This page concerns the carrier domain-containing protein from Actinomycetes; the sequence shown may be one domain of it. Both chains are numbered sequentially as shown, not by an antibody scheme.

Target sequence: MTEVMSASPAPSSAGDVTSTEQEIIRISEEVLQRDGIKPEDDLFDLGVTSLAFIRILVRIHEKFGVAFTGAELGDDASIAHLSATVDEARTA

Starting nanobody, the first parent sequence: QVQLQESGGGLVQPGGSLRLSCTASESILNLDLMGWYRQISGKERELVARIIILNDRGDYSDSVKGRFTITRDNTKNTVYLQMNSLKRGDTAVYYCNAIRVGSRDDDEIWGQGTQVTVSS

Every structure and every binding outcome below is computed by structure prediction; none has been measured.

## Mutant 1: L33I + I52L + N55R + S103R

L33I + I52L + N55R + S103R leaves the predicted hold of the binder on the target much looser than the parent sequence does, so the parent stays. In CDR1, Leu33 lies against the target's Ser50, Leu51 and Ile54; Ile33 loses Ile54. In CDR2, Leu52 gives up Ser50, while Arg55 gains Phe44, Leu73 and Asp75. In CDR3, Ser103 hydrogen-bonds to Glu62; Arg103 forms a salt bridge there but sits near Arg59, whose like charge may offset the gain.

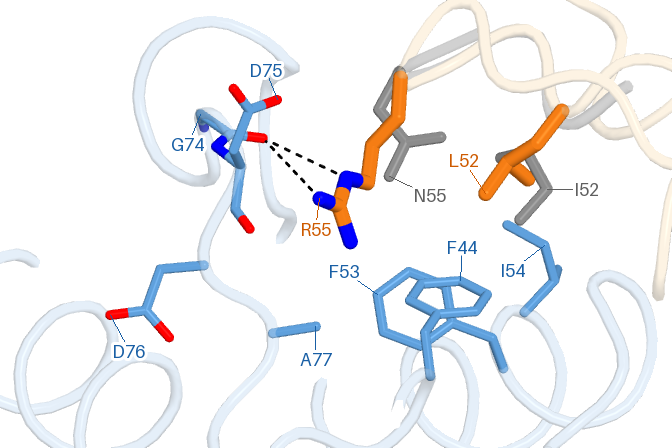
I52L and N55R in orange over the old side chains in gray, with target residues including Phe44, Phe53, Ile54 and Asp75 in blue. Here and below, any dashes link polar atoms that lie close in one sampled model; the discussion ignores those that don't recur across predictions.

## Mutant 2: R50Y + D106M

R50Y + D106M on the binder: predicted binding well down vs. the parent sequence, which is kept. In the parent, Arg50 in CDR2 hydrogen-bonds to the target's Ser50, and Asp106 in CDR3 forms a salt bridge with Arg55. The mutant has no pose the model trusts, so its new contacts cannot be read. Methionine carries no charge to pair with Arg55, which probably hurts, but the two substitutions are not separated.

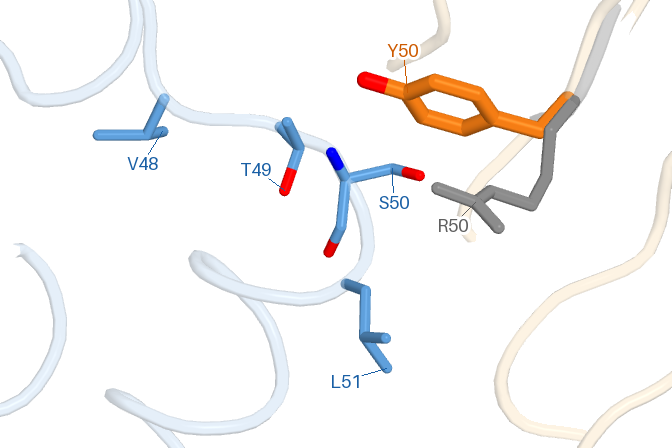
R50Y laid onto the earlier design's pose, beside the target's Val48, Thr49, Ser50 and Leu51.

## Mutant 3: D59T + V101Q

The predicted binding call for D59T + V101Q against the target is a large loss, and neither substitution is carried forward. Asp59 in CDR2 rests on the target's Thr49 and Ser50 and hydrogen-bonds to Ser50, including its backbone. Val101 in CDR3 sits against Ile54, Arg55 and Val58. No reliable pose emerges for the mutant. Gln101 is probably too polar for the greasy surface of Ile54 and Val58, though Thr59 may share the blame.

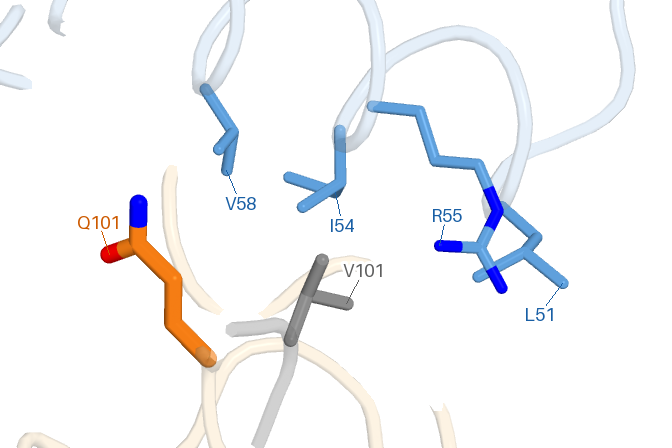
V101Q laid onto the earlier design's pose, near the target's Leu51, Ile54, Arg55 and Val58.

## Mutant 4: N55I + D56G

The predicted effect of N55I + D56G on binding, judged against the parent sequence, is an improvement. Both substitutions are carried forward into a new parent. In CDR2, Asn55 only grazes the target's Phe44 and Phe53, whereas Ile55 settles against Phe44 and Leu73. Residue 56 has no lasting target contact before or after. Some polar contacts with Ser50 disappear: the hydrogen bond from Arg50, and one from Asp59, which keeps its bond to the Ser50 backbone. The likely benefit is a nonpolar side chain meeting nonpolar neighbors, but D56G is not tested apart.

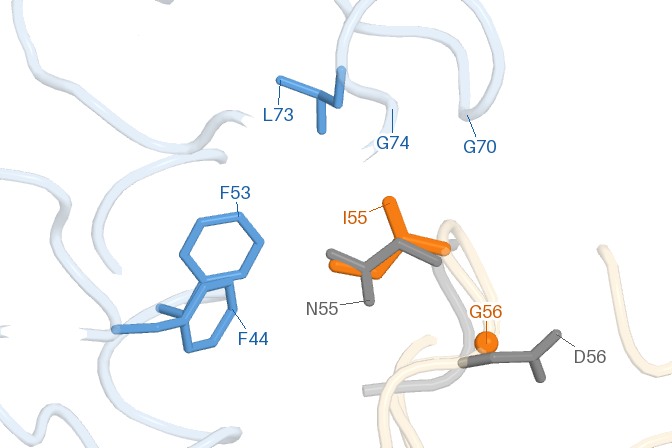
N55I and D56G, with the target's Phe44, Phe53, Gly70, Leu73 and Gly74.

## Mutant 5: L29S + N30G + I55N + G56D

With L29S + N30G + I55N + G56D applied, binding to the target is presumably reduced, and the parent with Ile55 and Gly56 remains. Two of these substitutions restore the starting residues in CDR2. Asn55 again just brushes the target's Phe44 and loses Leu73. Hydrogen bonds from Arg50 and Asp59 to Ser50 return, yet do not rescue the prediction. Residues 29 and 30, in CDR1, have no lasting target contact in either version. Lost nonpolar contact at position 55 is the likeliest reason, though the four changes come together.

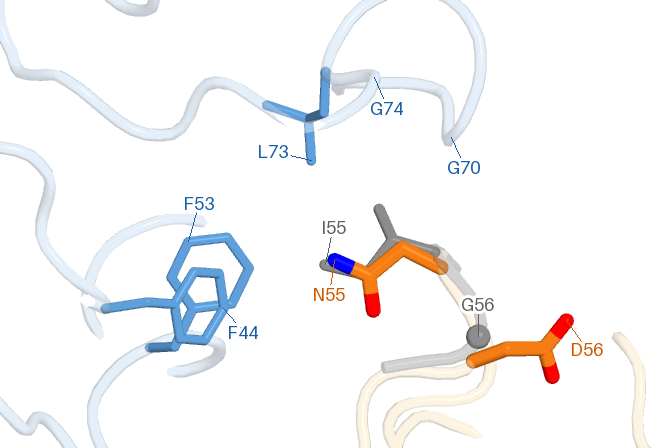
I55N and G56D, with the target's Phe44, Phe53, Gly70, Leu73 and Gly74.

## Mutant 6: L54W + D59E

Against the target, L54W + D59E makes for a much worse binder by prediction, and the parent is unchanged. Leu54 in CDR2 nestles against the target's Phe68, Thr69, Gly70 and Leu73. Trp54 adds Ile54 and Leu57 but loses Gly70. Glu59 keeps the hydrogen bond to the Ser50 backbone and adds another to Ser50, plus contact with Thr49. Nearby, Ile55 trades Phe44 for Phe53. The contacts do not account for so large a drop; tryptophan's bulk may disturb the fit.

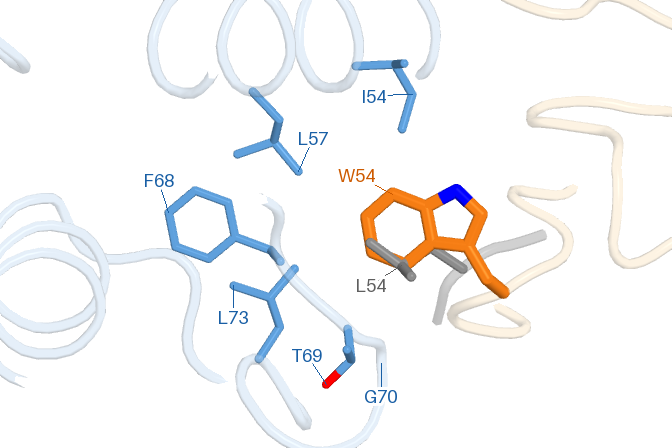
L54W, with the target's Ile54, Leu57, Phe68, Thr69, Gly70 and Leu73.

## Mutant 7: R50F + I52M + I55L + S103R

R50F + I52M + I55L + S103R leaves the modelled hold of the binder on the target much looser than the parent sequence does, so none of it is kept. In CDR2, Arg50 only skims the target's Ser50 and Leu51, and Phe50 loses even that. Met52 touches the same residues as Ile52: Phe44, Ser50, Phe53 and Ile54. Leu55 keeps Phe44 and Leu73 and adds Phe53. Arg103 in CDR3 replaces a hydrogen bond to Glu62 with a salt bridge. These contacts look adequate on paper and do not explain the loss.

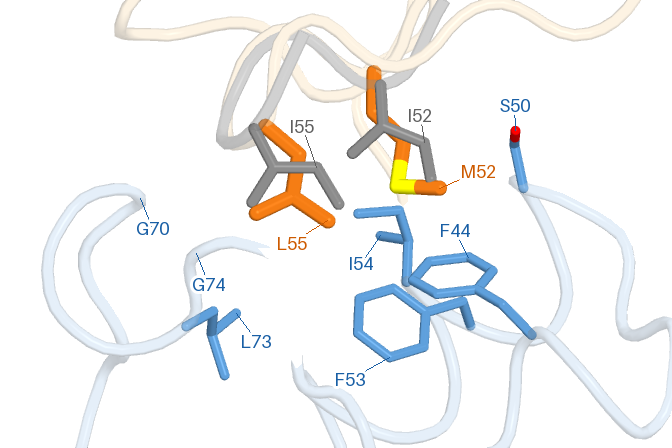
I52M and I55L, with target residues including Phe44, Ser50, Phe53, Ile54 and Leu73.

## Mutant 8: N30S + L31F

N30S + L31F on the binder: predicted binding flat vs. the parent sequence, which stays in place. Both residues are in CDR1, and neither has a lasting contact with the target before or after the change. The swap from asparagine to serine keeps a small polar side chain; leucine to phenylalanine keeps a nonpolar one. Distance from the target probably explains why this pair matters so little.

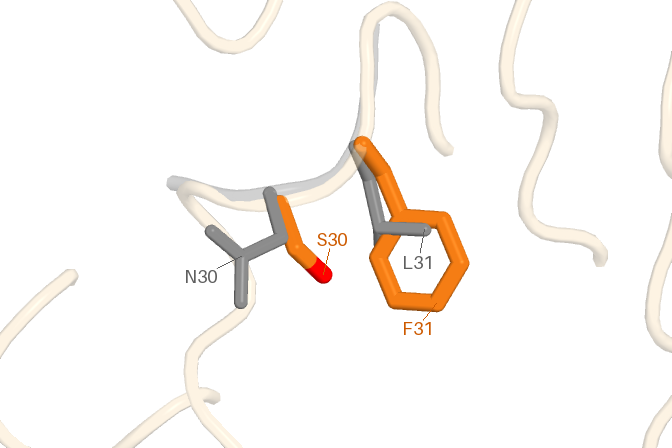
N30S and L31F, with no target residue close enough to be drawn.

## Mutant 9: L33M + D32E + R50K + R57L

The predicted binding call for L33M + D32E + R50K + R57L against the target is a large loss, leaving the parent as it is. In CDR1, Asp32 rests on the target's Ile54, and Leu33 on Ser50, Leu51 and Ile54. In CDR2, Arg50 lightly meets Ser50 and Leu51, while Arg57 lies across Phe44. The mutant yields no dependable pose. Two of the changes, D32E and R50K, even preserve charge, so the contacts cannot say which of the four does the damage.

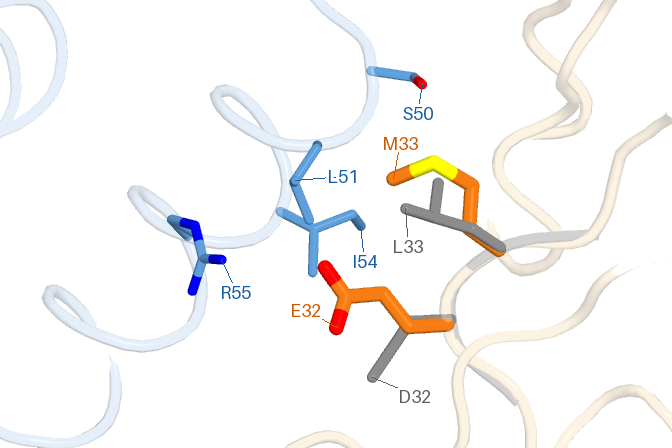
L33M and D32E laid onto the earlier design's pose, near the target's Ser50, Leu51, Ile54 and Arg55.

## Mutant 10: L29S + L31F

The predicted effect of L29S + L31F on binding, judged against the parent sequence, is neutral, and the parent is retained. Both CDR1 positions lack lasting contact with the target in either version. Ile52 in CDR2, which is not itself changed, loses its contact with the target's Ile54, with no visible cost to the prediction. Serine is far more polar than leucine, but at a position away from the target that probably counts for little.

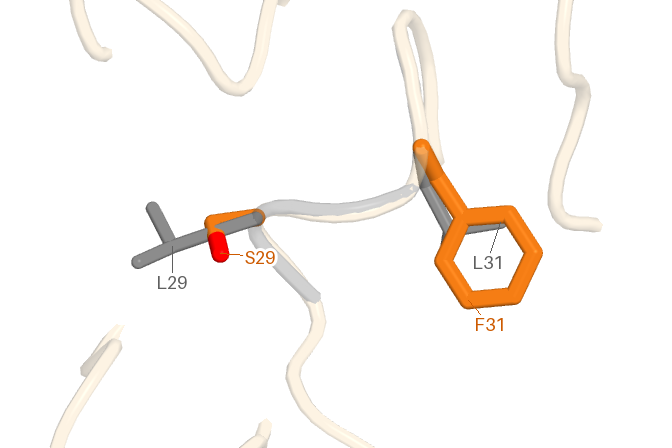
L29S and L31F, with no target residue close enough to be drawn.

## Mutant 11: L33G + S103R

With L33G + S103R applied, binding to the target is presumably reduced, and the parent carries on. Leu33 in CDR1 covers the target's Ser50, Leu51 and Ile54; Gly33 hardly reaches Ile54. In CDR3, Arg103 exchanges a hydrogen bond to Glu62 for a salt bridge. Ile55 also gains Phe53, and Asp59 gains contact and a hydrogen bond with Ser50. These additions do not make up the difference, perhaps because glycine has no side chain to cover Leu51 and Ile54.

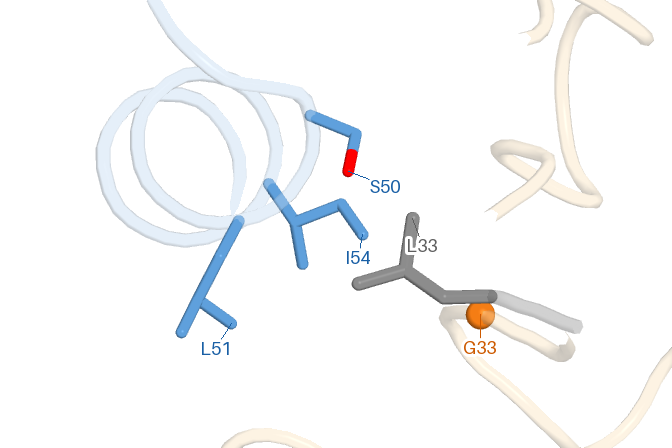
L33G, with the target's Ser50, Leu51 and Ile54.

## Mutant 12: I52G + D32E

Against the target, I52G + D32E makes for a much worse binder by prediction, so both are dropped. Ile52, in CDR2, fills space against the target's Phe44, Ser50, Phe53 and Ile54, and Asp32 in CDR1 rests on Ile54. The mutant gives no pose worth trusting. Glycine cannot supply the nonpolar surface that isoleucine offers those residues, a probable cause of the drop, though D32E is changed at the same time.

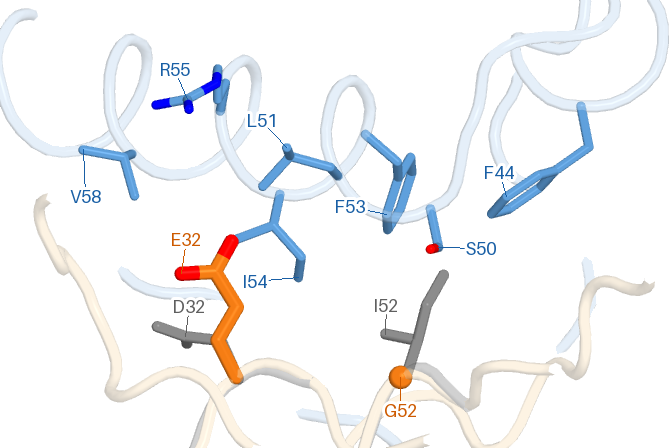
I52G and D32E laid onto the earlier design's pose, near target residues including Phe44, Phe53, Ile54 and Arg55.

## Mutant 13: D32Y + L33I + L54F + D106N

D32Y + L33I + L54F + D106N leaves the predicted hold of the binder on the target much looser than the parent sequence does, and the parent survives. In CDR1, Tyr32 adds the target's Val58 to Ile54, while Ile33 loses Ser50. Phe54 in CDR2 gains Ile54 and Leu57 without giving up any of leucine's contacts. Asn106 in CDR3 keeps only a hydrogen bond where Asp106 has a salt bridge with Arg55. That lost charge pairing is a plausible contributor, not an isolated cause.

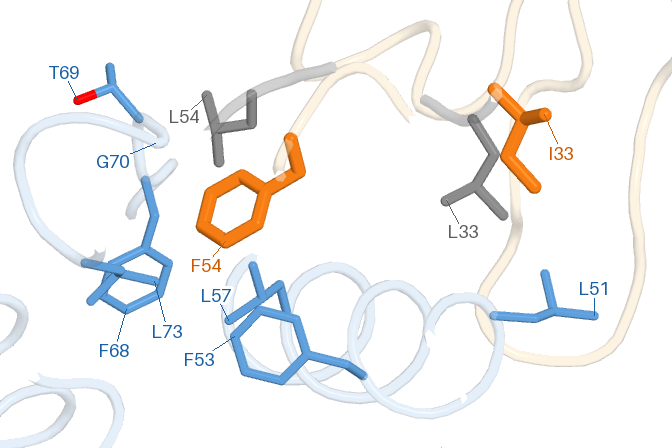
L54F and L33I, with target residues including Leu51, Leu57, Phe68 and Leu73.

## Mutant 14: I99L + S103L + R104Y + D105E

I99L + S103L + R104Y + D105E on the binder: predicted binding up vs. the parent sequence. All four CDR3 substitutions are carried forward into a new parent. Ser103 hydrogen-bonds to the target's Glu62; Leu103 gives that up and lies against Val58 and Glu62 instead. Leu99 makes slight contact with Leu51, where Ile99 has nothing lasting. Residues 104 and 105 stay free of lasting target contact. Leucine's nonpolar match to Val58 may help, but no mutant separates the four.

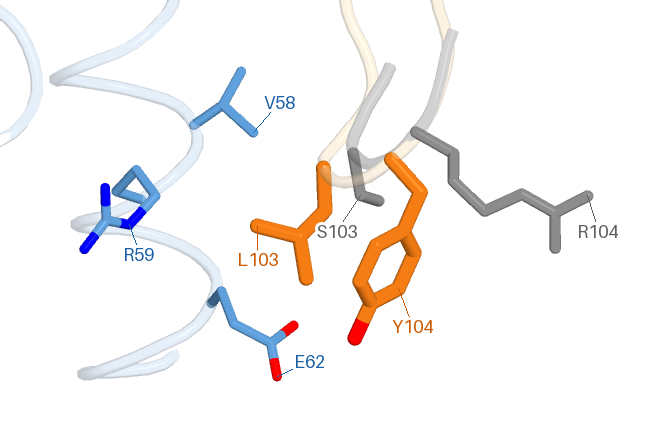
S103L and R104Y, with the target's Val58, Arg59 and Glu62.

## Mutant 15: V101E + G102Y

The predicted binding call for V101E + G102Y against the target is a large loss, and the parent with Leu103 holds. Val101 in CDR3 sits on the target's Ile54, Arg55 and Val58. Glu101 forms a salt bridge with Arg55, but Asp106 loses its own. Tyr102 moves from glycine's faint contact with Arg55 and Val58 to His61, and Leu103 loses both Val58 and Glu62. A charged side chain probably suits Ile54 and Val58 poorly.

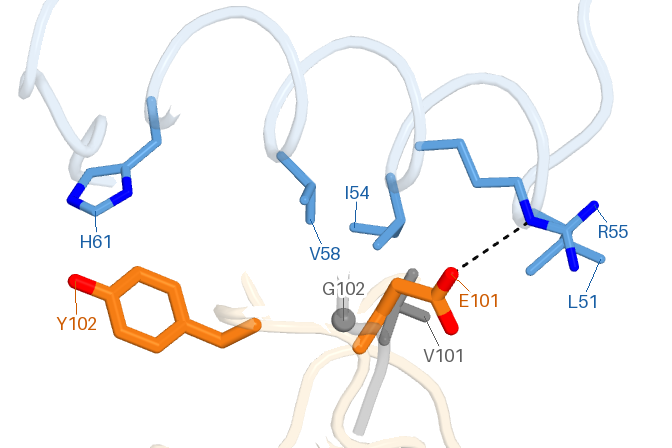
V101E and G102Y, with the target's Leu51, Ile54, Arg55, Val58 and His61.

## Mutant 16: R57Y + V101W

The predicted effect of R57Y + V101W on binding, judged against the parent sequence, is a large reduction, so the parent is kept. Arg57 in CDR2 lies against the target's Phe44, and Val101 in CDR3 against Ile54, Arg55 and Val58. The model commits to no pose for the mutant. Tryptophan is nonpolar enough for this surface but much larger than valine, so size may be the problem; R57Y could equally contribute.

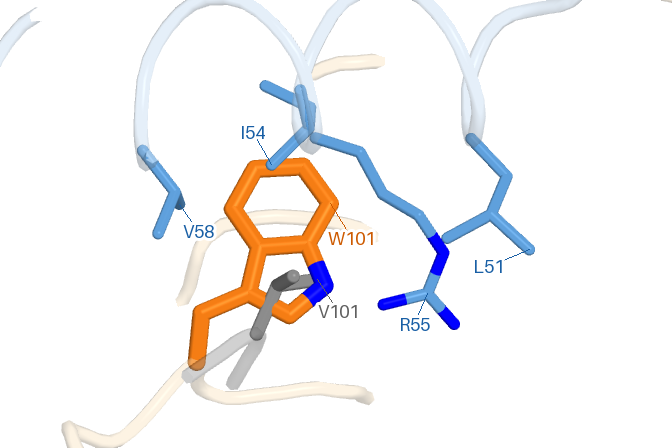
V101W laid onto the earlier design's pose, near the target's Leu51, Ile54, Arg55 and Val58.

## Mutant 17: R50E + I52L + L54F + I55H

With R50E + I52L + L54F + I55H applied, binding to the target is presumably much reduced, and the parent remains. All four positions are in CDR2. Glu50 rests on the target's Ser50. Leu52 loses Phe44, and Phe54 gains Ile54 and Leu57. His55 keeps Leu73 and adds a hydrogen bond to the Gly74 backbone, but loses Phe44. Asp59 also drops its hydrogen bond to the Ser50 backbone. Histidine's greater polarity is one likely weakness among several changes.

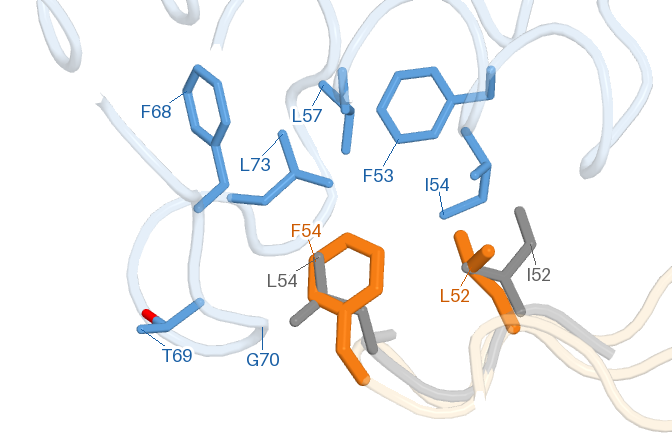
L54F and I52L, with target residues including Phe53, Ile54, Leu57, Phe68 and Leu73.

## Mutant 18: L33N + I52F + D59W + G102P

Against the target, L33N + I52F + D59W + G102P makes for a much worse binder by prediction, and nothing is carried forward. In the parent, Leu33 and Ile52 cover the target's Ser50 and Ile54, with Leu33 also on Leu51 and Ile52 on Phe44 and Phe53. Asp59 hydrogen-bonds to the Ser50 backbone, and Gly102 lightly meets Arg55 and Val58. No trustworthy pose results. Asn33 is probably too polar for Leu51 and Ile54, but the other substitutions may matter as much.

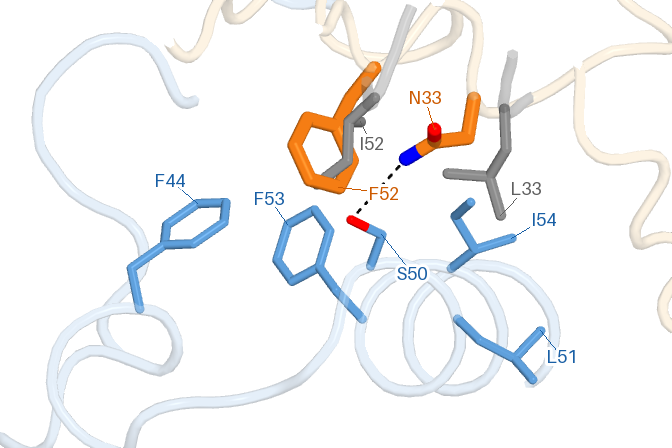
I52F and L33N, with the target's Phe44, Ser50, Leu51, Phe53 and Ile54.

## The final design and what this target wants

The best design overall is the parent from mutant 14, which joins N55I + D56G to I99L + S103L + R104Y + D105E. It is predicted to bind far better than the starting nanobody.

Final sequence: QVQLQESGGGLVQPGGSLRLSCTASESILNLDLMGWYRQISGKERELVARIIILIGRGDYSDSVKGRFTITRDNTKNTVYLQMNSLKRGDTAVYYCNALRVGLYEDDEIWGQGTQVTVSS

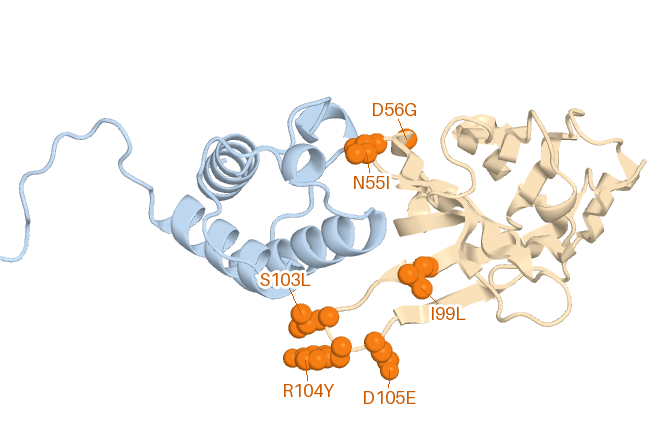
The whole final complex, with the target in pale blue, the binder in pale orange and the side chains that differ from the start as orange spheres.

The predictions favor a nonpolar core on the binder. Leu33 and Ile52 cover the target's Ile54 and its neighbors, Leu54 fits by Phe68 and Leu73, and Val101 sits on Ile54 and Val58. Every replacement tried at these four positions belongs to a losing mutant, including larger or similar nonpolar ones, so shape may matter as well as polarity. Ile55 is favored against Phe44 and Leu73; the return to asparagine, alongside other changes, loses ground. Leu103 belongs to a favored set, while Arg103 appears only in losing ones despite its salt bridge with Glu62.

Around this core, the predictions favor keeping Asp106 for its salt bridge with Arg55, Asp59 for its hydrogen bond to the Ser50 backbone, Arg57 on Phe44 and Asp32 on Ile54. Changes at each of these lose, but always in company, so their separate worth is uncertain. Arg50 is similar, though its contact is slight. The outer CDR1 positions tolerate L29S or N30S, each paired with L31F, and offer little leverage.

What to avoid, on these predictions, is polar or charged side chains at 101, bulk at 54 or 101, and trading good nonpolar contact for an extra hydrogen bond or salt bridge. More contacts alone do not promise a better prediction.